Tuning an antibody Fv against a Tetragenococcus HTH cro/C1-type domain-containing protein

The chemical problem at this site is that greasy and polar groups sit side by side. Helices and a short connecting loop present leucines, an isoleucine and a phenylalanine among serines, amides and charged residues. A binder has to cover the hydrocarbon without leaving the polar groups short of partners.

Target sequence: MSFEDKDFIIRQIKQLAEGIGQFLSLQSVKELIHYDNAEKDLVSDAEIEAILLMHSVRKIQQDNNLTDETVSEELGVNQDDLASLENAEKVPTPDELVSLRNFVNNV

Starting Fv: VH: EVQLVQSGAEVKKPGESLKISCRGSGYTFTGYLIGWVRQMPGKGLEWMGIILPSIDYIRYSPSFQGQVTISADKSINTAYLQWSSLKASDTAMYYCARSSFDLRTLADFFDYWGQGTLVTVSS VL: DIQMTQSPSSLSASVGDRVTITCRASQSIDSSLNWYQQKPGKTPKLLIYAASNLPSGVPSRFSGSGSGTDFTLTISSLQPEDFATYYCQQHYSSLRVSFGQGTKVEIK

Predicted complex (target, then binder):
Amino acid sequence: MSFEDKDFIIRQIKQLAEGIGQFLSLQSVKELIHYDNAEKDLVSDAEIEAILLMHSVRKIQQDNNLTDETVSEELGVNQDDLASLENAEKVPTPDELVSLRNFVNNV
Amino acid sequence: EVQLVQSGAEVKKPGESLKISCRGSGYTFTGYLIGWVRQMPGKGLEWMGIILPSIDYIRYSPSFQGQVTISADKSINTAYLQWSSLKASDTAMYYCARSSFDLRTLADFFDYWGQGTLVTVSS
Amino acid sequence: DIQMTQSPSSLSASVGDRVTITCRASQSIDSSLNWYQQKPGKTPKLLIYAASNLPSGVPSRFSGSGSGTDFTLTISSLQPEDFATYYCQQHYSSLRVSFGQGTKVEIK
């Protein structure tokens, strides 16, 4: 397993998120990036979801001119953890995923 | 408001080509999946395939692979369904539909449908 | 591909009856199932999403249940306007959609 392989998968997910205007199901994202058994040991389902949600969080932040502090406060997640979720450096907790979904759904 | 408007009904003969259209408005067209659904007279709904125009991704149902071509013209927010050589068995209503995704339930569904294009192929 | 099988293919019922329609997936799809209603001569309409959720404007007499492979659509008290064909559709992947064959509900 190499760090370069994980970083490649993360870049594919982010590139996909940039090109679409809707959320896609986790299974659809996995299919589009040709995710398979070897890739699941590098980036988990929860981490993929967090990357996708964080992409939407950052777009909402930009579109509404929100500060990093406001986003962190509304999510209940500190800025370092948000950055880690965005880059699959941290496996999200179930509570973090719920917070991310609620934030994106409420705009 | 989101709308999908399809081209008008067609009456064709076997062997002729045909391209029908589905124009989206009221949303960012290129970022959403558009599905094509066939309904033969008196029969059920059959998924034919999908397109995601922003990344030029197209997937066909196995039953329709090689039978039709799905495409889009992003500059005019239009998806297409095309036959190179129609058969009498292609007589059907054809719908386009846009998918949506609900983050709360993690569900996707076809929530906006075109009005349908009736294609009649007879000798 | 995930095959969806509906039961029954058709049914007749009286106004006020409780109607149930079932849908079975060839593999587990968790709760990734939608129901559509299509009235004669009309376009399909989303009725239930994610197995059990009602979109705004859908009457509360409609309900859905199930997970895994077995799903049910229930109409608690059939109304004359519910005369239609009902389709289940899996959305486990929006890139690989499939519909059930449909259930036609006729009013006696």

All structures and binding effects here are computed, and none is measured. H: and L: mark the antibody's heavy and light chains, each numbered sequentially, and unprefixed residues belong to the target. Each mutant is compared with the baseline, meaning the best design so far.

The first mutant puts leucine in place of H:Phe101, a CDR-H3 residue lying against Phe23, Leu24 and Ser25, and histidine in place of L:Ser93 in CDR-L3, which touches Gln27 and hydrogen-bonds to Glu31. Predicted binding deteriorates. No reliable pose emerges, so the cause is uncertain, but losing a broad aromatic face or crowding a small polar site could each contribute.

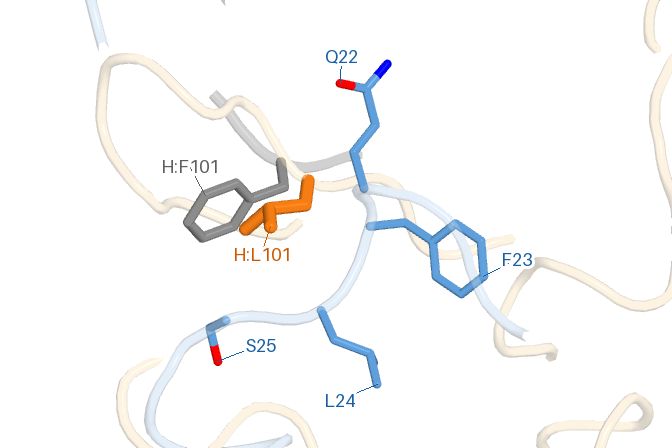
Leucine in place of H:Phe101 near Phe23, Leu24 and Ser25, with the old side chain gray, the new one orange and target residues blue. Only one of the repeated predictions is pictured each time, with dashes for its possible hydrogen bonds; some don't hold up in repeat predictions, and the text doesn't count them.

In CDR-H1, phenylalanine goes in place of H:Tyr32 and tyrosine in place of H:Leu33. The old tyrosine contacts Gly21 and Gln22 and bonds to the Gly21 backbone, while the leucine meets Leu24 and makes a backbone hydrogen bond to Gln22. Together these appear to disfavor binding strongly in the prediction. The complex cannot be placed with confidence, and one possibility is that a ring is too bulky beside Leu24.

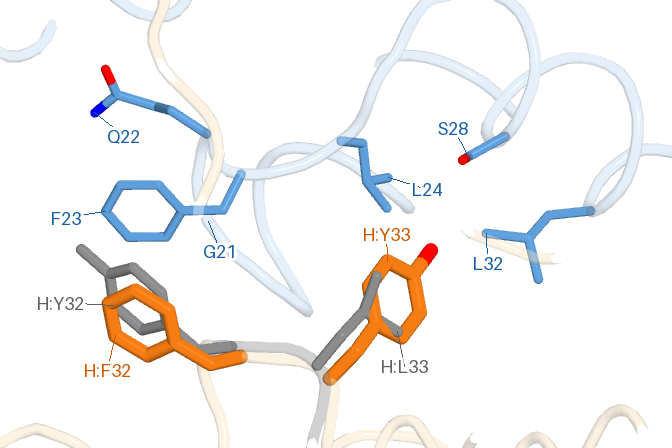
Phenylalanine in place of H:Tyr32 and tyrosine in place of H:Leu33, with Gly21, Gln22 and Leu24.

Phenylalanine in place of H:Tyr32 now comes with serine in place of H:Gly31, whose backbone bonds to those of Gly21 and Gln22. Computed binding is essentially unaffected. The serine touches Gly21 and the phenylalanine Gln22, while the hydrogen bonds from positions 31 to 33 disappear. Those bonds seem dispensable, which points to H:Tyr33 as the likelier problem in the previous mutant.

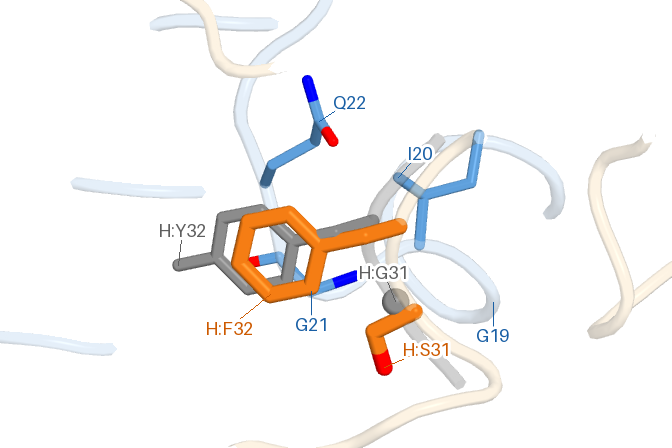
Serine in place of H:Gly31 and phenylalanine in place of H:Tyr32, near Gly21 and Gln22.

Next comes proline in place of H:Leu52, which rests on Ile20 from CDR-H2, with valine in place of H:Leu106, which only grazes Glu49 and Arg101 from CDR-H3. Predicted binding deteriorates sharply, and no dependable pose remains. Proline removes a backbone NH and restricts the chain, so it may distort CDR-H2, though the valine cannot be cleared.

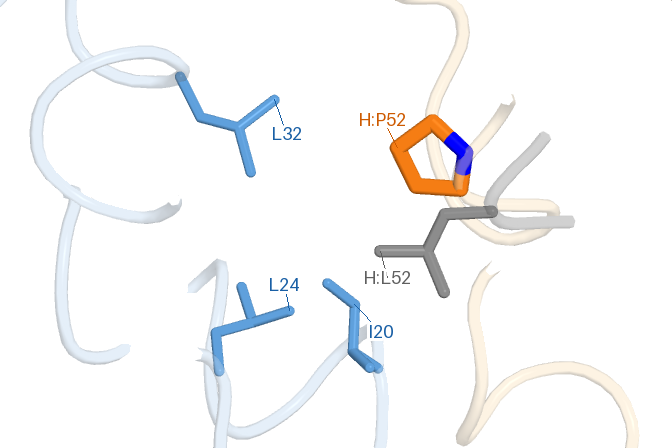
Proline in place of H:Leu52, with Ile20, Leu24 and Leu32.

Another mutant has aspartate in place of H:Gly31, the backbone partner of Gly21 and Gln22, and tyrosine in place of H:Phe101, the ring over Phe23 through Ser25. The pair appears to favor predicted binding and becomes the baseline. The tyrosine keeps the ring's contacts and the aspartate touches Gln22. H:Tyr32 lets go of Gly21 and Gln22, while CDR-H2 gains contact with Gly19 and Ile20. The Fv may be seated slightly better, but neither substitution can be credited alone.

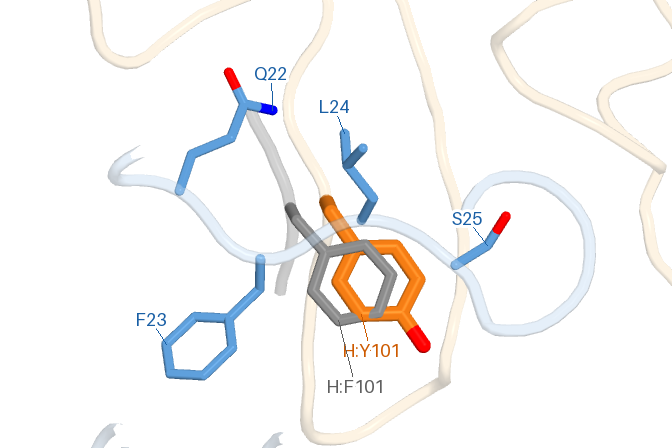
Tyrosine in place of H:Phe101, with Gln22, Phe23, Leu24 and Ser25.

Within CDR-H3, aspartate goes in place of H:Leu106, now against Arg101, and asparagine in place of H:Asp108, which just reaches Ser25. Modelled binding improves, and both are carried forward. The aspartate sits against Ser25 and hydrogen-bonds to the Leu26 backbone, and the asparagine bonds to the Ser25 backbone. Exposed backbone NH groups at the start of a helix welcome an acceptor such as aspartate, which probably explains part of the gain.

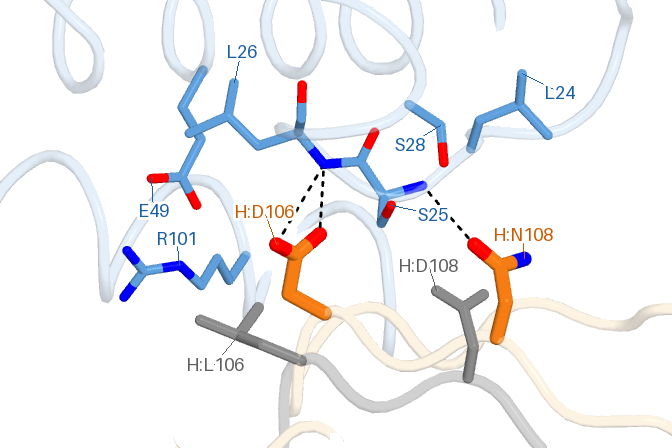
Aspartate in place of H:Leu106 and asparagine in place of H:Asp108, with Ser25, Leu26 and Arg101.

Then isoleucine goes in place of that H:Asp106, the partner of Ser25 and Leu26, and tyrosine in place of H:Leu103, which nestles among Leu53, Arg101, Val104 and Asn105. Predicted binding falls far below the baseline, with no trustworthy pose. An isoleucine side chain cannot accept the backbone hydrogen bond, and tyrosine may fit poorly in a largely nonpolar niche.

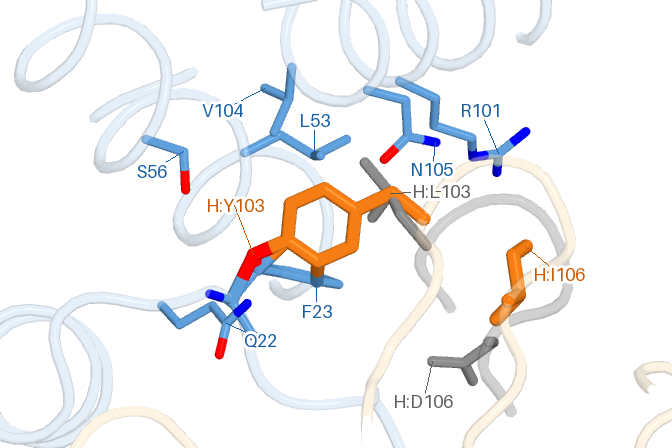
Tyrosine in place of H:Leu103, from the mutant also carrying H:Ile106, with Leu53, Arg101, Val104 and Asn105.

Leucine in place of H:Ser54, which bonds to the Gly19 backbone, is paired with tyrosine in place of H:Arg104, which skims Asn105. The pair appears binding-neutral in the model. The leucine finds no lasting contact, while the tyrosine lies against Arg101 and Asn105 and hydrogen-bonds to Asn102. Gains and losses may cancel, particularly as H:Leu103 slips off Leu53.

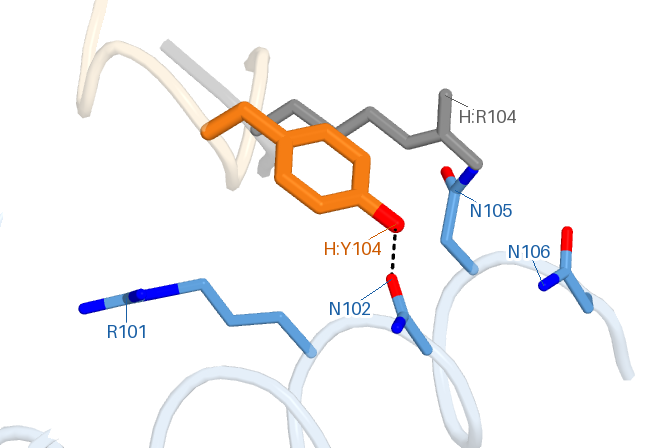
Tyrosine in place of H:Arg104, with Arg101, Asn102 and Asn105.

Now take leucine in place of both H:Tyr57, which covers Leu32, and L:Tyr92, which leans on Gln27. Computed binding is about unchanged. H:Leu57 still covers Leu32, L:Leu92 only brushes Ser25 and Gln27, and the salt bridge from H:Arg59 to Glu31 drops out. Neither ring seems essential, nor does that bridge.

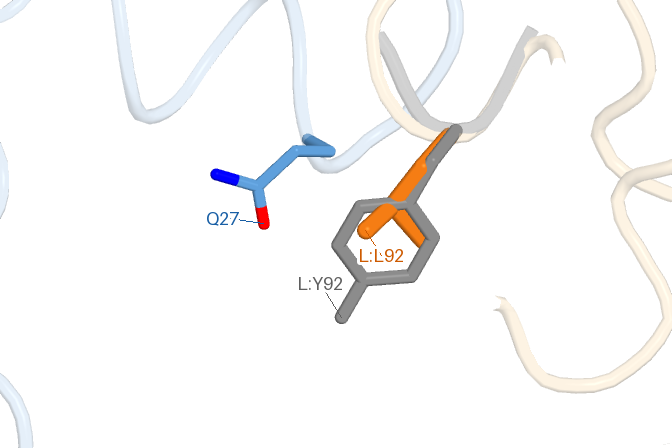
Leucine in place of L:Tyr92, beside Gln27.

The following mutant carries glutamine in place of H:Arg104, at the fringe of Asn105, and threonine in place of L:His91, which has no persistent target contact. Predicted binding improves, making this the baseline. The glutamine hydrogen-bonds to Asn102, and the threonine stays off the target. Removing a positive charge near Arg101 may help, but tyrosine also did that and reached Asn102 without a net gain in its mutant. An indirect effect of the threonine remains possible.

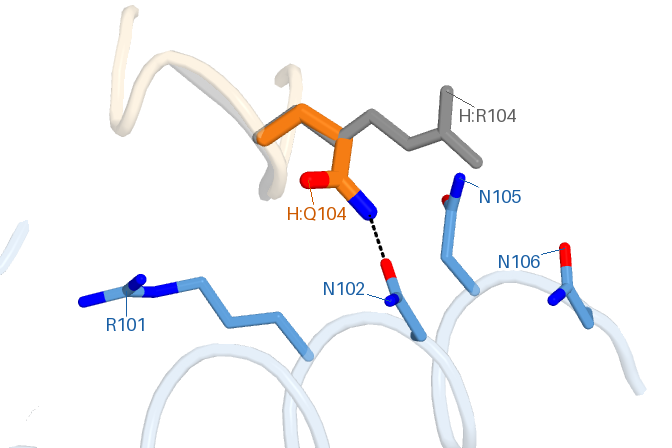
Glutamine in place of H:Arg104, with Arg101, Asn102 and Asn105.

Phenylalanine in place of H:Ser54, the donor to the Gly19 backbone, accompanies glutamine in place of L:Arg96, which forms a salt bridge with Glu31. These appear to disfavor predicted binding. The ring touches Gly19 without the bond, the glutamine loses hold of the target, and H:Gln104 releases Asn102. Since H:Ser54 was replaced earlier without net harm, the lost charge pair is the stronger suspect.

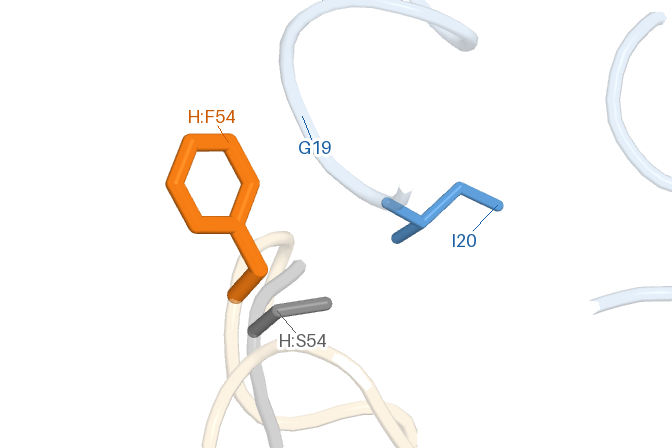
Phenylalanine in place of H:Ser54, with Gly19 and Ile20.

Glycine in place of L:Arg96, again the partner of Glu31, is combined with phenylalanine in place of H:Leu103, which contacts Leu53, Arg101 and Val104. Modelled binding suffers. The ring keeps Leu53 and Val104 but trades Arg101 for Phe23, and the glycine makes no stable contact. The missing salt bridge is a plausible cause again, although the larger residue at H:103 may share the blame.

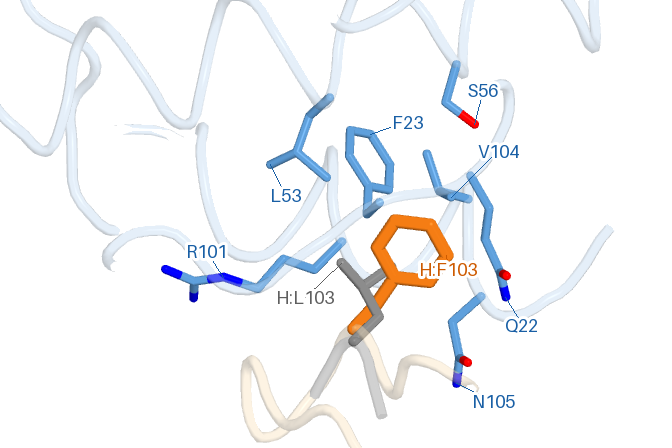
Phenylalanine in place of H:Leu103, with Phe23, Leu53, Arg101 and Val104.

In CDR-L3, histidine goes in place of L:Tyr92, next to Gln27, and valine in place of L:Ser94, which bonds to Ser28 through backbone and side chain. Predicted binding holds steady. Histidine keeps the Gln27 contact and valine the backbone bond, so the serine hydroxyl looks optional. The bond from H:Gln104 to Asn102 also vanishes, which argues against its being decisive.

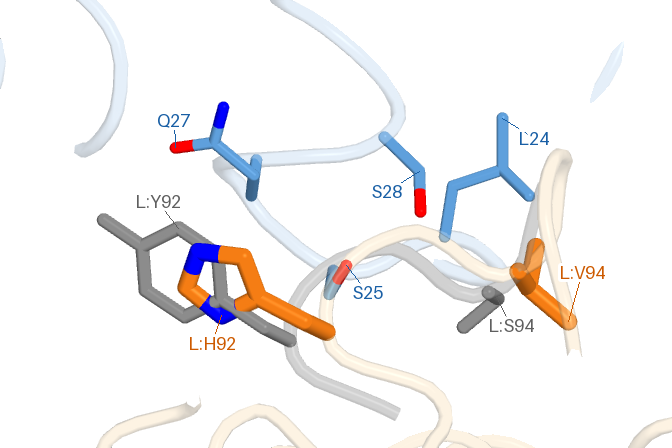
Histidine in place of L:Tyr92 and valine in place of L:Ser94, with Gln27 and Ser28.

Valine in place of H:Leu33, which meets Leu24, comes with methionine in place of H:Leu103, among Leu53, Arg101 and Val104. By the calculation, these appear to disfavor binding. Methionine keeps those neighbors and adds Phe23, but valine hardly reaches Leu24, and H:Asp31 and H:Tyr32 shift off Phe23. The shorter side chain probably loosens the fit, and methionine's flexibility may also carry a cost.

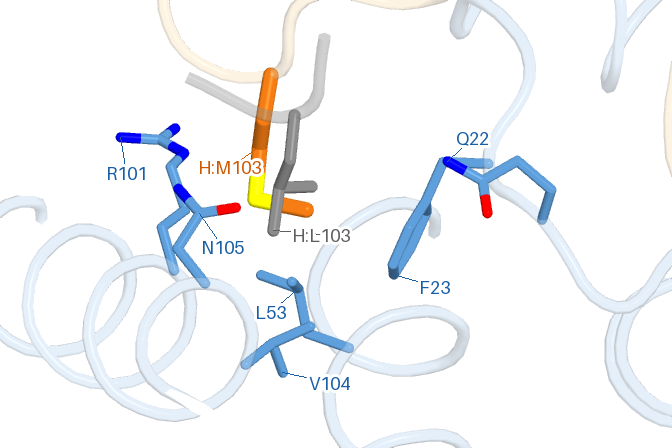
Methionine in place of H:Leu103, with Phe23, Leu53, Arg101 and Val104.

Glycine goes in place of H:Asp106, which holds Ser25 and the Leu26 backbone, and phenylalanine in place of L:Tyr92, beside Gln27. Computed binding suffers badly. Phenylalanine retains the Gln27 contact, whereas glycine scarcely meets Ser25 and loses the Leu26 bond. Given the tolerance already seen at L:92, the missing aspartate is the likely cause, perhaps compounded by a floppier CDR-H3.

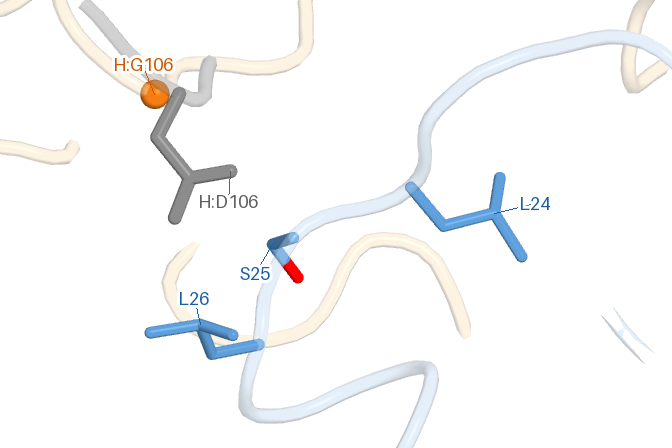
Glycine in place of H:Asp106, with Leu24, Ser25 and Leu26.

Isoleucine in place of H:Leu33, the neighbor of Leu24, is paired with glycine in place of L:Tyr92, the neighbor of Gln27. Predicted binding deteriorates. Isoleucine still reaches Leu24, but H:Asp31 and H:Tyr32 leave Phe23, much as with valine, and glycine keeps only a glancing contact with Gln27. Branching close to the backbone may displace CDR-H1, or L:92 may need some side chain.

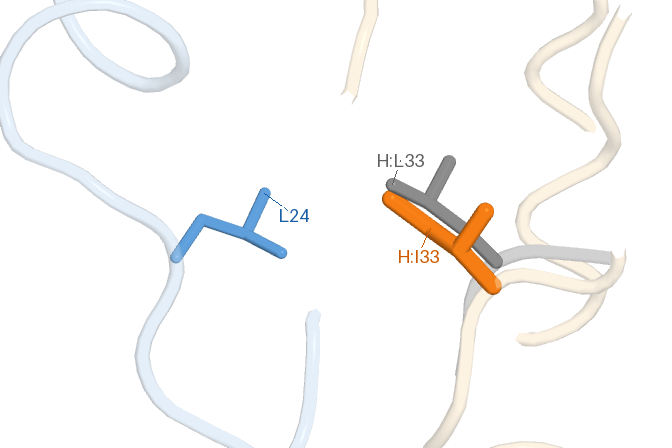
Isoleucine in place of H:Leu33, beside Leu24.

The best design overall carries H:Asp31, H:Tyr101, H:Gln104, H:Asp106, H:Asn108 and L:Thr91. It is predicted to bind far better than the starting Fv, with moderate confidence in the modelled interface.

Final Fv: VH: EVQLVQSGAEVKKPGESLKISCRGSGYTFTDYLIGWVRQMPGKGLEWMGIILPSIDYIRYSPSFQGQVTISADKSINTAYLQWSSLKASDTAMYYCARSSYDLQTDANFFDYWGQGTLVTVSS VL: DIQMTQSPSSLSASVGDRVTITCRASQSIDSSLNWYQQKPGKTPKLLIYAASNLPSGVPSRFSGSGSGTDFTLTISSLQPEDFATYYCQQTYSSLRVSFGQGTKVEIK

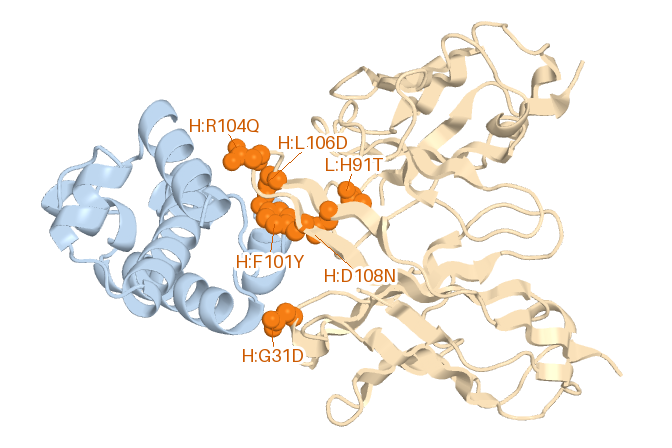
The whole final complex, with the target pale blue, the binder pale orange and side chains that differ from the start as orange spheres.

For this target, the predictions favor polar partners for the backbone from Phe23 to Leu26, flanked by well-fitted nonpolar contacts. CDR-H3 supplies much of this through aspartate at H:106, asparagine at H:108 and a tyrosine ring at H:101 spanning Gln22 to Ser25. Leucine is the best-supported choice at H:33 against Leu24, at H:52 against Ile20, and at H:103 against Leu53 and Val104. Glu31 appears to want the positive charge of L:Arg96, and neutral glutamine suits H:104 near Arg101 and Asn102. There is more latitude at H:54, H:57, L:92 and L:94.

The predictions argue against stripping the carboxylate from H:106, removing the charge at L:96, putting proline at H:52, or replacing the leucines at H:33 and H:103, even with similar side chains. Every substitution came with a partner, so each of these preferences is an inference from paired changes.